Side-chain replacements in a nanobody designed against probable cold shock protein A

The starting design was a 124-residue nanobody (VHH) with no well-defined position on its target, probable cold shock protein A. All structures and changes in binding described here came from computation, and none was measured.

Target sequence: MAQGTVKWFNAEKGFGFIAPEDGSADVFVHYSEIQGNGFRTLEENQRVEFEVGEGAKGPQAQQVHAL

Starting nanobody: QVQLVESGGGLVQAGDSLRLACAASGITNKPVVMGWFRQAPGKEREYIARISLRLGIPYYADSVKGRYTISRDNAKNTAYLQMNSLKPEDTANYYCAALVLPPPGSGRRNIDYWGQGTQVTVSS

This is the structural model for those sequences.
């Protein structure tokens, strides 16, 4: 599990980017990977825990949990 | 504040269709997304579908893709869920939800509003 901070997330379109805490490249996040019982959204500067996996268009965040 | 009222639930037979409606009222800050969730007895709440009200972009959970269609009517502040080819495993309490974003720069959090639920029962 990696940690990072949400760089931005567009709730209308359902995606955004996470900046990993280790300074590696920003990671794409799709709303379907956000865990929880409510609307799957993230807030700017939200701390998150996630896995990096392969998506259709390159690396993306998986199993995203808000901290 | 926003109130959500679901309607259209009921008892149907397998293979039937139903259309759920969720009317939003009390709008001082417009919702940006409306969606549907369901909860069957003894199970956790399951996300089903959402739609952006301004853009009309729908998203579906894999469990209902191809059988359910979400739509909206912005003039009525209403989201609809068309459910086709219903199965007994679709039996659940269906909840409408709406997401409101705070004004930019306000420092406030996103607000979720939830309906009371409407029961859908599909008999074999």
């Amino acid at each position: 599990m990696a940690q990072g901070t949400v760089k931005w997330f567009n709730a209308e379109k359902g995606f955004g980017f996470i900046a990993p805490e280790d300074g590696s490249a920003d990671v794409f996040v799709h709303y379907s990977e956000i865990q929880g019982n409510g609307f799957r959204t993230l807030e700017e500067n939200q701390r998150v825990e996630f896995e990096v996996g392969e998506g259709a268009k390159g690396p993306q965040a998986q199993q995203v949990h808000a901290l | 504040q926003v109130q959500l009222v679901e309607s259209g639930g009921g008892l149907v037979q397998a293979g039937d269709s139903l259309r759920l409606a969720c009317a939003a009222s009390g709008i001082t800050n417009k919702p940006v997304v409306m969606g549907w969730f369901r909860q069957a007895p003894g199970k956790e709440r399951e996300y089903i579908a959402r739609i952006s009200l301004r853009l009309g972009i729908p998203y579906y959970a894999d469990s209902v893709k191809g059988r359910y269609t979400i739509s909206r009517d912005n003039a009525k502040n209403t989201a609809y869920l068309q459910m086709n080819s219903l199965k007994p495993e679709d039996t659940a309490n269906y909840y409408c939800a709406a997401l409101v974003l705070p004004p930019p720069g306000s420092g406030r959090r996103n607000i979720d509003y939830w309906g009371q639920g409407t029961q859908v029962t599909v008999s074999s």

Numbering runs sequentially along each chain and follows no antibody scheme. Every replacement was in the nanobody, and each mutant was compared with the parent sequence, meaning the best design up to that point.

1. Arg109 to Lys, in CDR3, left computed binding about the same. Lysine kept the positive charge while trading a broad guanidinium group for a compact amine. Neither version had a reliable position on the target, so there were no contacts to compare, and Arg109 stayed.

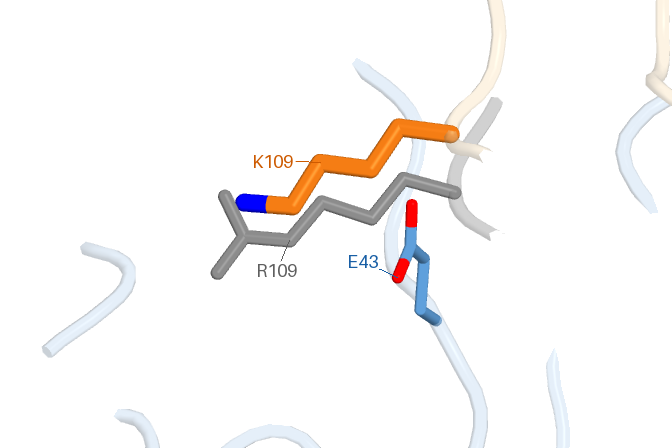
Arg109 to Lys, with the old side chain in gray, the new one in orange and target Glu43 in blue. Only one of the repeated predictions is pictured each time, with dashes for its possible hydrogen bonds; the text follows the consensus of the predictions, so the two can differ.

2. Arg109 to His also made no appreciable difference to predicted affinity. A shorter, mostly neutral ring left the docking just as uncertain, suggesting that the charge here was not what limited the starting design. The parent sequence was kept.

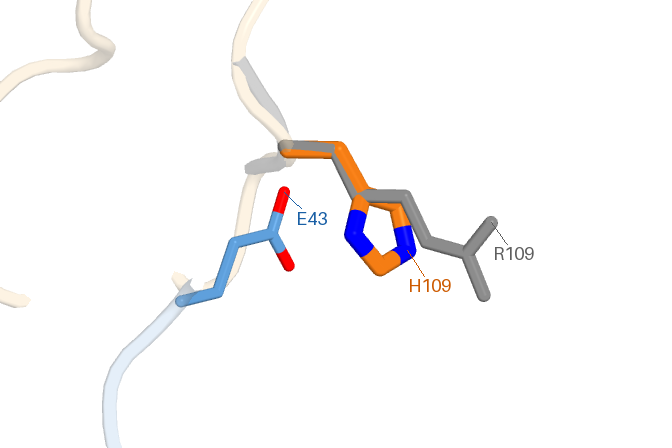
Arg109 to His, shown with target Glu43.

3. Val33 to Trp, in CDR1, gave a predicted loss and was dropped. The bulky indole may have been hard to accommodate in place of a small branched side chain, but without a settled pose for either design, that remained a guess.

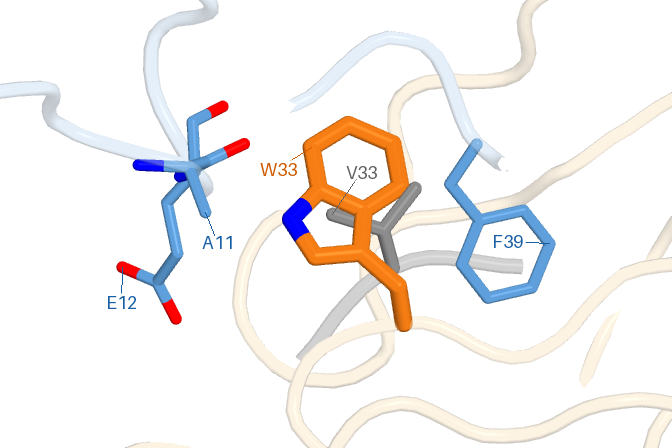
Val33 to Trp, shown with target Ala11, Glu12 and Phe39.

4. With Leu55 to Phe, in CDR2, computed binding held steady. Exchanging an aliphatic side chain for an aromatic one kept the position hydrophobic and left the nanobody's placement unresolved. Leu55 was retained.

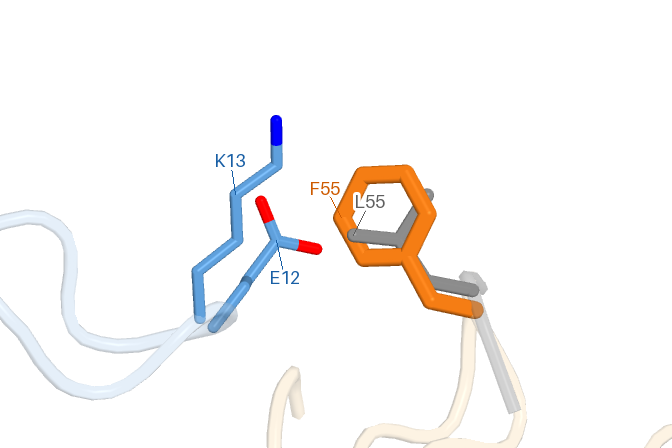
Leu55 to Phe, shown with target Glu12 and Lys13.

5. Ala97 to Phe, at the base of CDR3, decreased predicted affinity. A phenyl ring needs much more room than a methyl group, so crowding was a plausible cause, although no dependable contacts were available to support it. Alanine stayed.

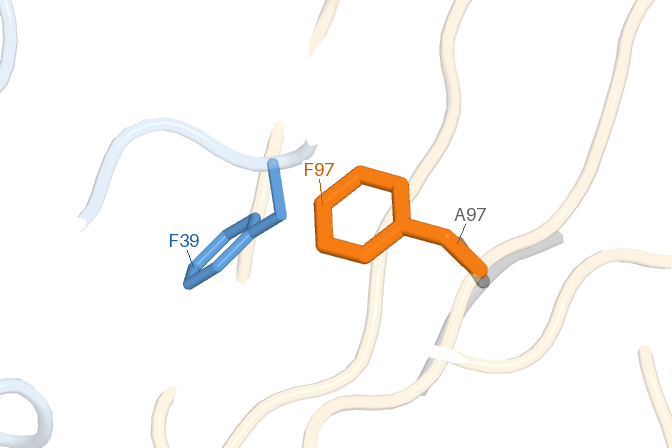
Ala97 to Phe, shown with target Phe39.

6. Arg54 to Gly, in CDR2, produced neither a predicted gain nor a loss. It removed a charged side chain and allowed the backbone more freedom, but the complex was poorly defined both before and after. The replacement was not carried forward.

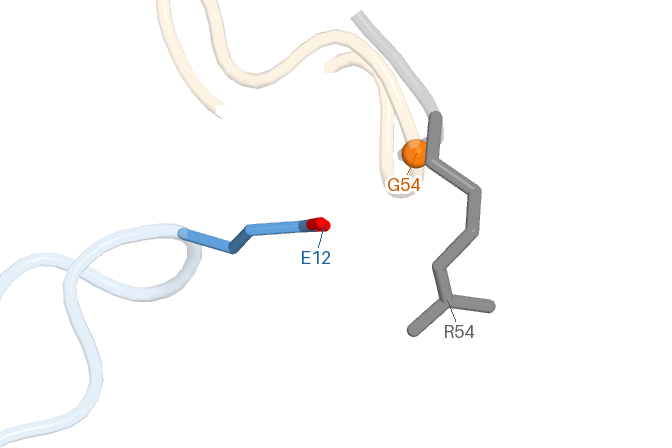
Arg54 to Gly, shown with target Glu12.

7. Leu55 to Val in CDR2 came together with Leu99 to Asp in CDR3, and computed binding went down. Both reduced hydrophobic surface, and aspartate added a charge that would be costly to bury. With no trustworthy pose for either design, and two replacements at once, the cause stayed open. Both leucines were kept.

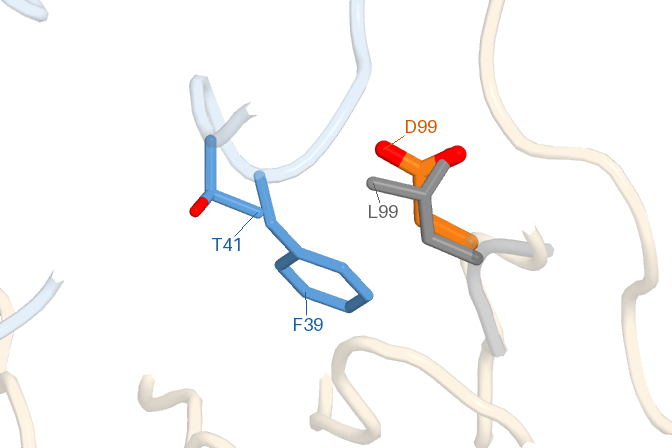
Leu99 to Asp, with the old binder laid onto the new pose and target Phe39 and Thr41 drawn.

8. Val33 to Ile, in CDR1, brought a large predicted gain. The nanobody now took up a well-defined position, with Ile33 resting against target Ala11, Glu12 and Phe39. Isoleucine keeps valine's branching and adds one carbon, which may have been enough to fill a gap where tryptophan had been too big. This mutant became the parent sequence.

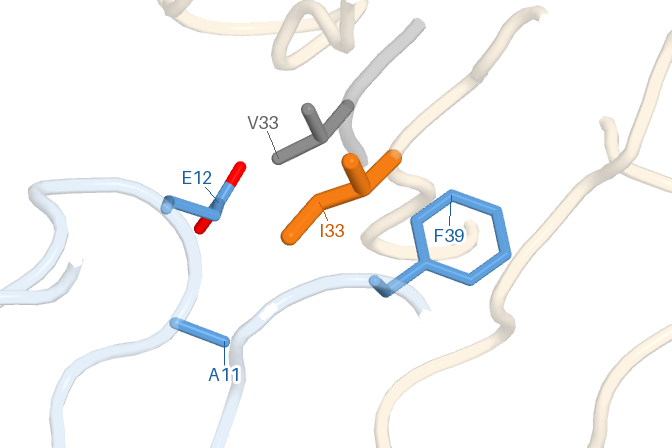
Val33 to Ile, shown with target Ala11, Glu12 and Phe39.

9. Ser52 to Asp, in CDR2, sent computed binding sharply down. Serine had lain against target Glu12 and hydrogen-bonded to it, whereas the mutant could no longer be placed reliably. Repulsion between the new carboxylate and that of the glutamate was a likely reason, and Ser52 stayed.

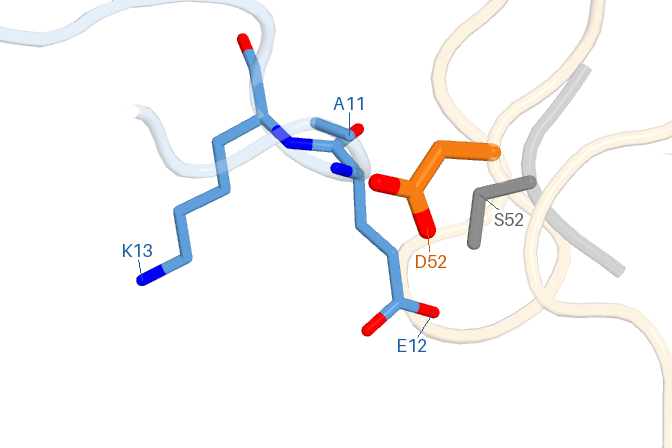
Ser52 to Asp, with the mutant laid onto the earlier design's pose and target Ala11, Glu12 and Lys13 drawn.

10. After Ala98 to Ser, in CDR3, predicted affinity was essentially unchanged. Both side chains only grazed target Phe39, so the added hydroxyl apparently had little to contribute or disturb. The parent sequence remained as it was.

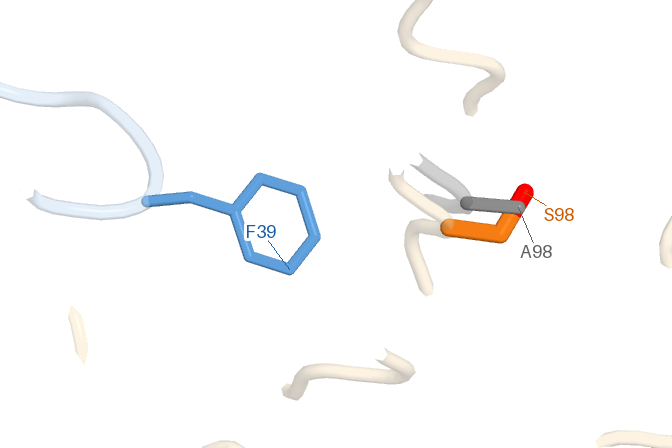
Ala98 to Ser, shown with target Phe39.

11. Ser52 to Lys plus Arg54 to Tyr, both in CDR2, caused a large predicted loss. The parent sequence had engaged target Glu12 through a hydrogen bond from Ser52 and a salt bridge from Arg54, and the mutant had no clear binding mode. Tyrosine could not supply arginine's charge, and lysine, though positive, may have been too long for serine's space. Their effects could not be separated, and both were discarded.

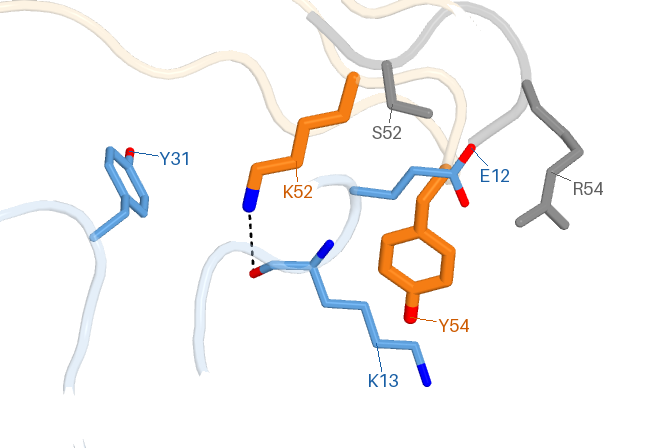
Ser52 to Lys and Arg54 to Tyr, shown with target Glu12, Lys13 and Tyr31.

12. Leu101 to Trp, in CDR3, decreased predicted affinity steeply. Leucine had fitted against target Ala11 and Glu12, and with tryptophan the docking became uncertain. The rigid double ring was probably too large to sit against that target loop in the same way, so Leu101 was retained.

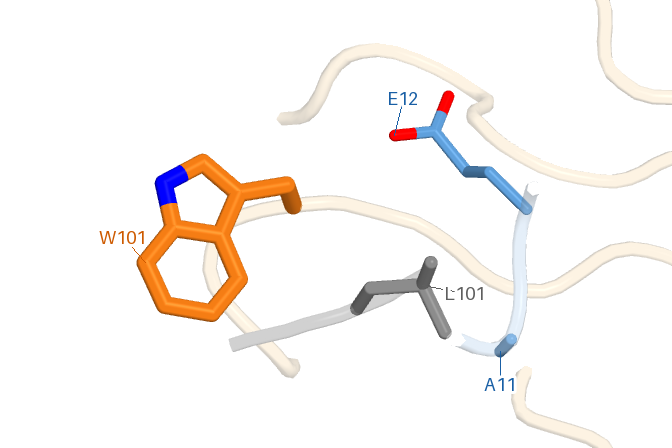
Leu101 to Trp, with the mutant laid onto the earlier design's pose and target Ala11 and Glu12 drawn.

13. With Pro31 to Arg, in CDR1, computed binding went up. Proline had made only glancing contact with target Glu12, while arginine formed a salt bridge to it. Nanobody Ser52 lost its hydrogen bond to the same glutamate, but the new charge pair appeared to outweigh that. Arg31 joined Ile33 in the parent sequence.

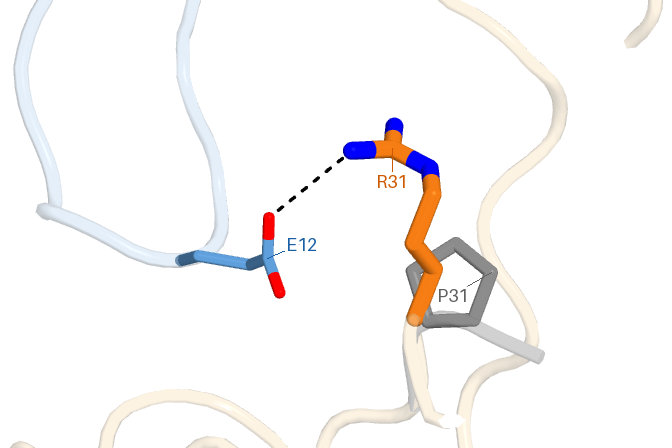
Pro31 to Arg, shown with target Glu12.

14. Ala97 to Ile, in CDR3, resulted in a predicted loss. Either residue contacted target Phe39, but the nanobody's framework contacts shifted: Phe37 picked up target Asn37, and Tyr47 moved from target Arg40 to Phe39. The extra bulk seemed to push the interface into a less favorable arrangement, consistent with the earlier loss from phenylalanine at this position. Ala97 stayed.

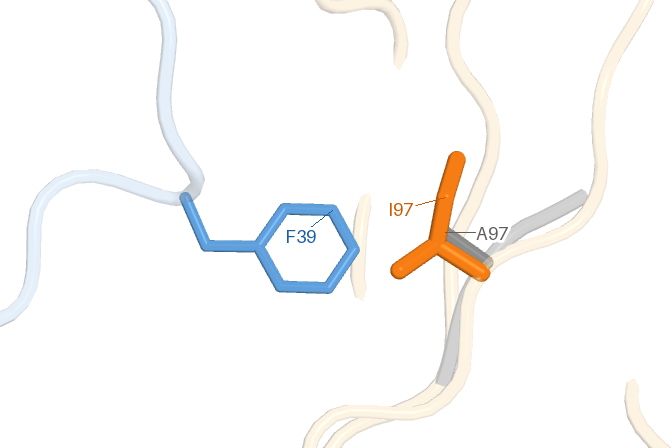
Ala97 to Ile, shown with target Phe39.

15. Ile33 to Val in CDR1, combined with Ile57 to Thr in CDR2, decreased predicted affinity. Valine still reached target Glu12 and Phe39, but where Ile57 had leaned on target Lys13, threonine merely brushed Glu12. Nanobody Ser52 regained its hydrogen bond to Glu12, and Arg50 lost one to that residue's backbone. Reduced hydrophobic packing at either replaced position could have contributed, and neither replacement was kept.

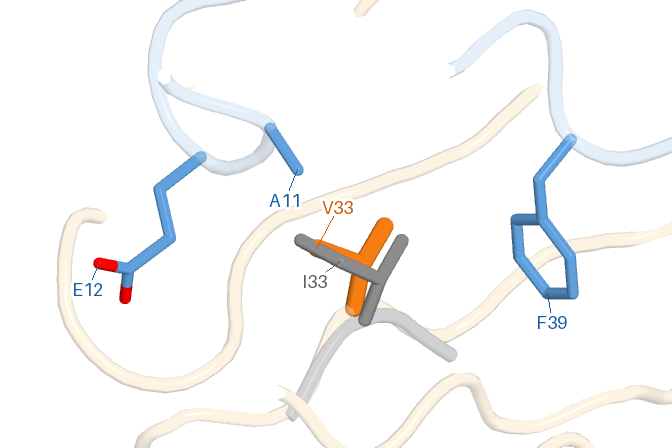
Ile33 to Val, shown with target Ala11, Glu12 and Phe39.

16. Leu55 to Ile, in CDR2, left computed binding roughly level. Leucine had touched target Glu12 and Lys13, and its isomer kept only the Glu12 contact. This suggested that the contact between position 55 and target Lys13 mattered little. The parent sequence kept leucine.

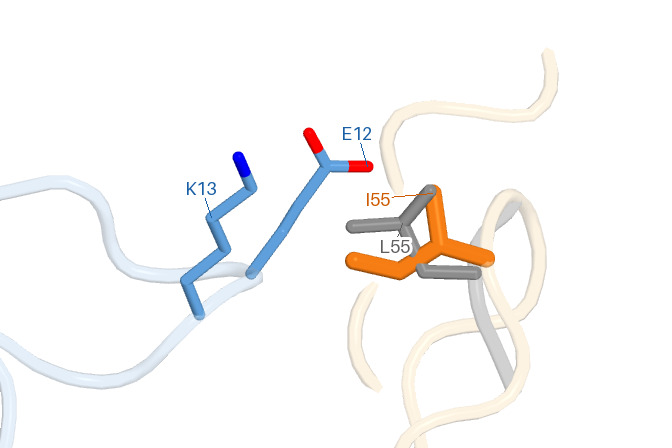
Leu55 to Ile, shown with target Glu12 and Lys13.

17. Arg50 to Ser together with Tyr59 to Phe, both in CDR2, increased predicted affinity greatly. Arg50 had hydrogen-bonded to the backbone of target Ala11 and Glu12, whereas serine sat against target Phe39. Phe59 lacked tyrosine's hydrogen bond to the backbone of target Lys13, but kept the packing against Lys13 and Tyr31 and added Gly14. Elsewhere, nanobody Tyr60 gained a backbone hydrogen bond to target Tyr31, and Asn110 lost one to target Glu43. Removing a long charged side chain and a hydroxyl may have let the surfaces fit more closely, though neither replacement was tested alone. Both were carried forward.

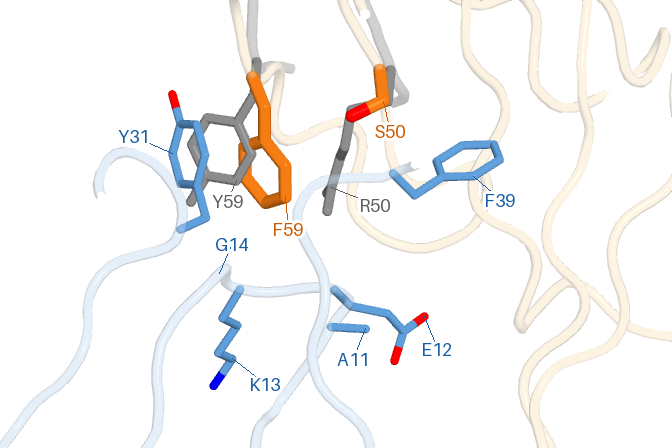
Arg50 to Ser and Tyr59 to Phe, shown with target Ala11, Glu12, Lys13, Gly14, Tyr31 and Phe39.

That mutant was the best design overall, combining Pro31 to Arg, Val33 to Ile, Arg50 to Ser and Tyr59 to Phe. Its computed binding was far above that of the starting design, and its interface was modelled with confidence.

Final nanobody: QVQLVESGGGLVQAGDSLRLACAASGITNKRVIMGWFRQAPGKEREYIASISLRLGIPFYADSVKGRYTISRDNAKNTAYLQMNSLKPEDTANYYCAALVLPPPGSGRRNIDYWGQGTQVTVSS

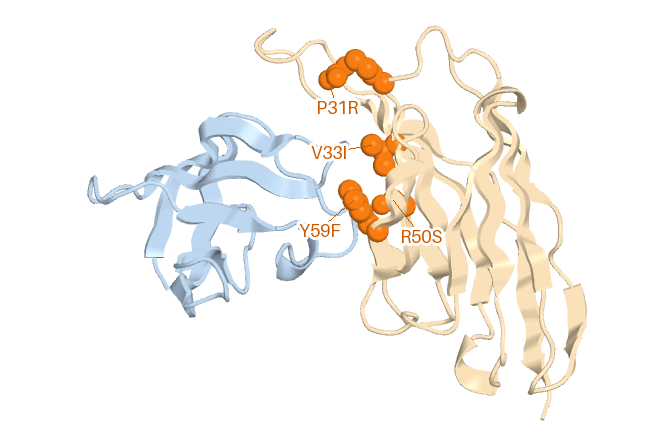
The whole final complex, with the target in pale blue, the nanobody in pale orange and the side chains that differ from the start as orange spheres.

Taken together, the predictions favored a binder organized around target Glu12 and Phe39. At Glu12 they favored positive charge with some reach: nanobody Arg31 and Arg54 formed salt bridges, while the small Ser52 and the aliphatic Leu55 and Leu101 packed around the glutamate. Ile33 spanned Glu12 and Phe39 and gave the only large predicted gain traceable to a single replacement.

Around target Phe39, the favored surface mixed the nanobody's hydrophobic Phe37 and Leu99 with its small Ser50 and Ala97. Ile57 and Phe59 supplied nonpolar packing against target Lys13, with Phe59 extending to Gly14 and Tyr31 and the Tyr60 backbone hydrogen-bonding to Tyr31. Nanobody Tyr47 met target Arg40, and Arg109 and Asn110 met target Glu43, although the value of these contacts was never isolated in a well-defined complex.

The predictions disfavored tryptophan at nanobody positions 33 and 101, bulky residues at 97, and an acid at 52 beside target Glu12. Paired replacements that made position 57 or 99 polar, or that put lysine at 52 and tyrosine at 54, also fared poorly. Individual hydrogen bonds could be given up during a predicted gain, so the modelled preference was for closely sized side chains around Phe39 and complementary charge around Glu12.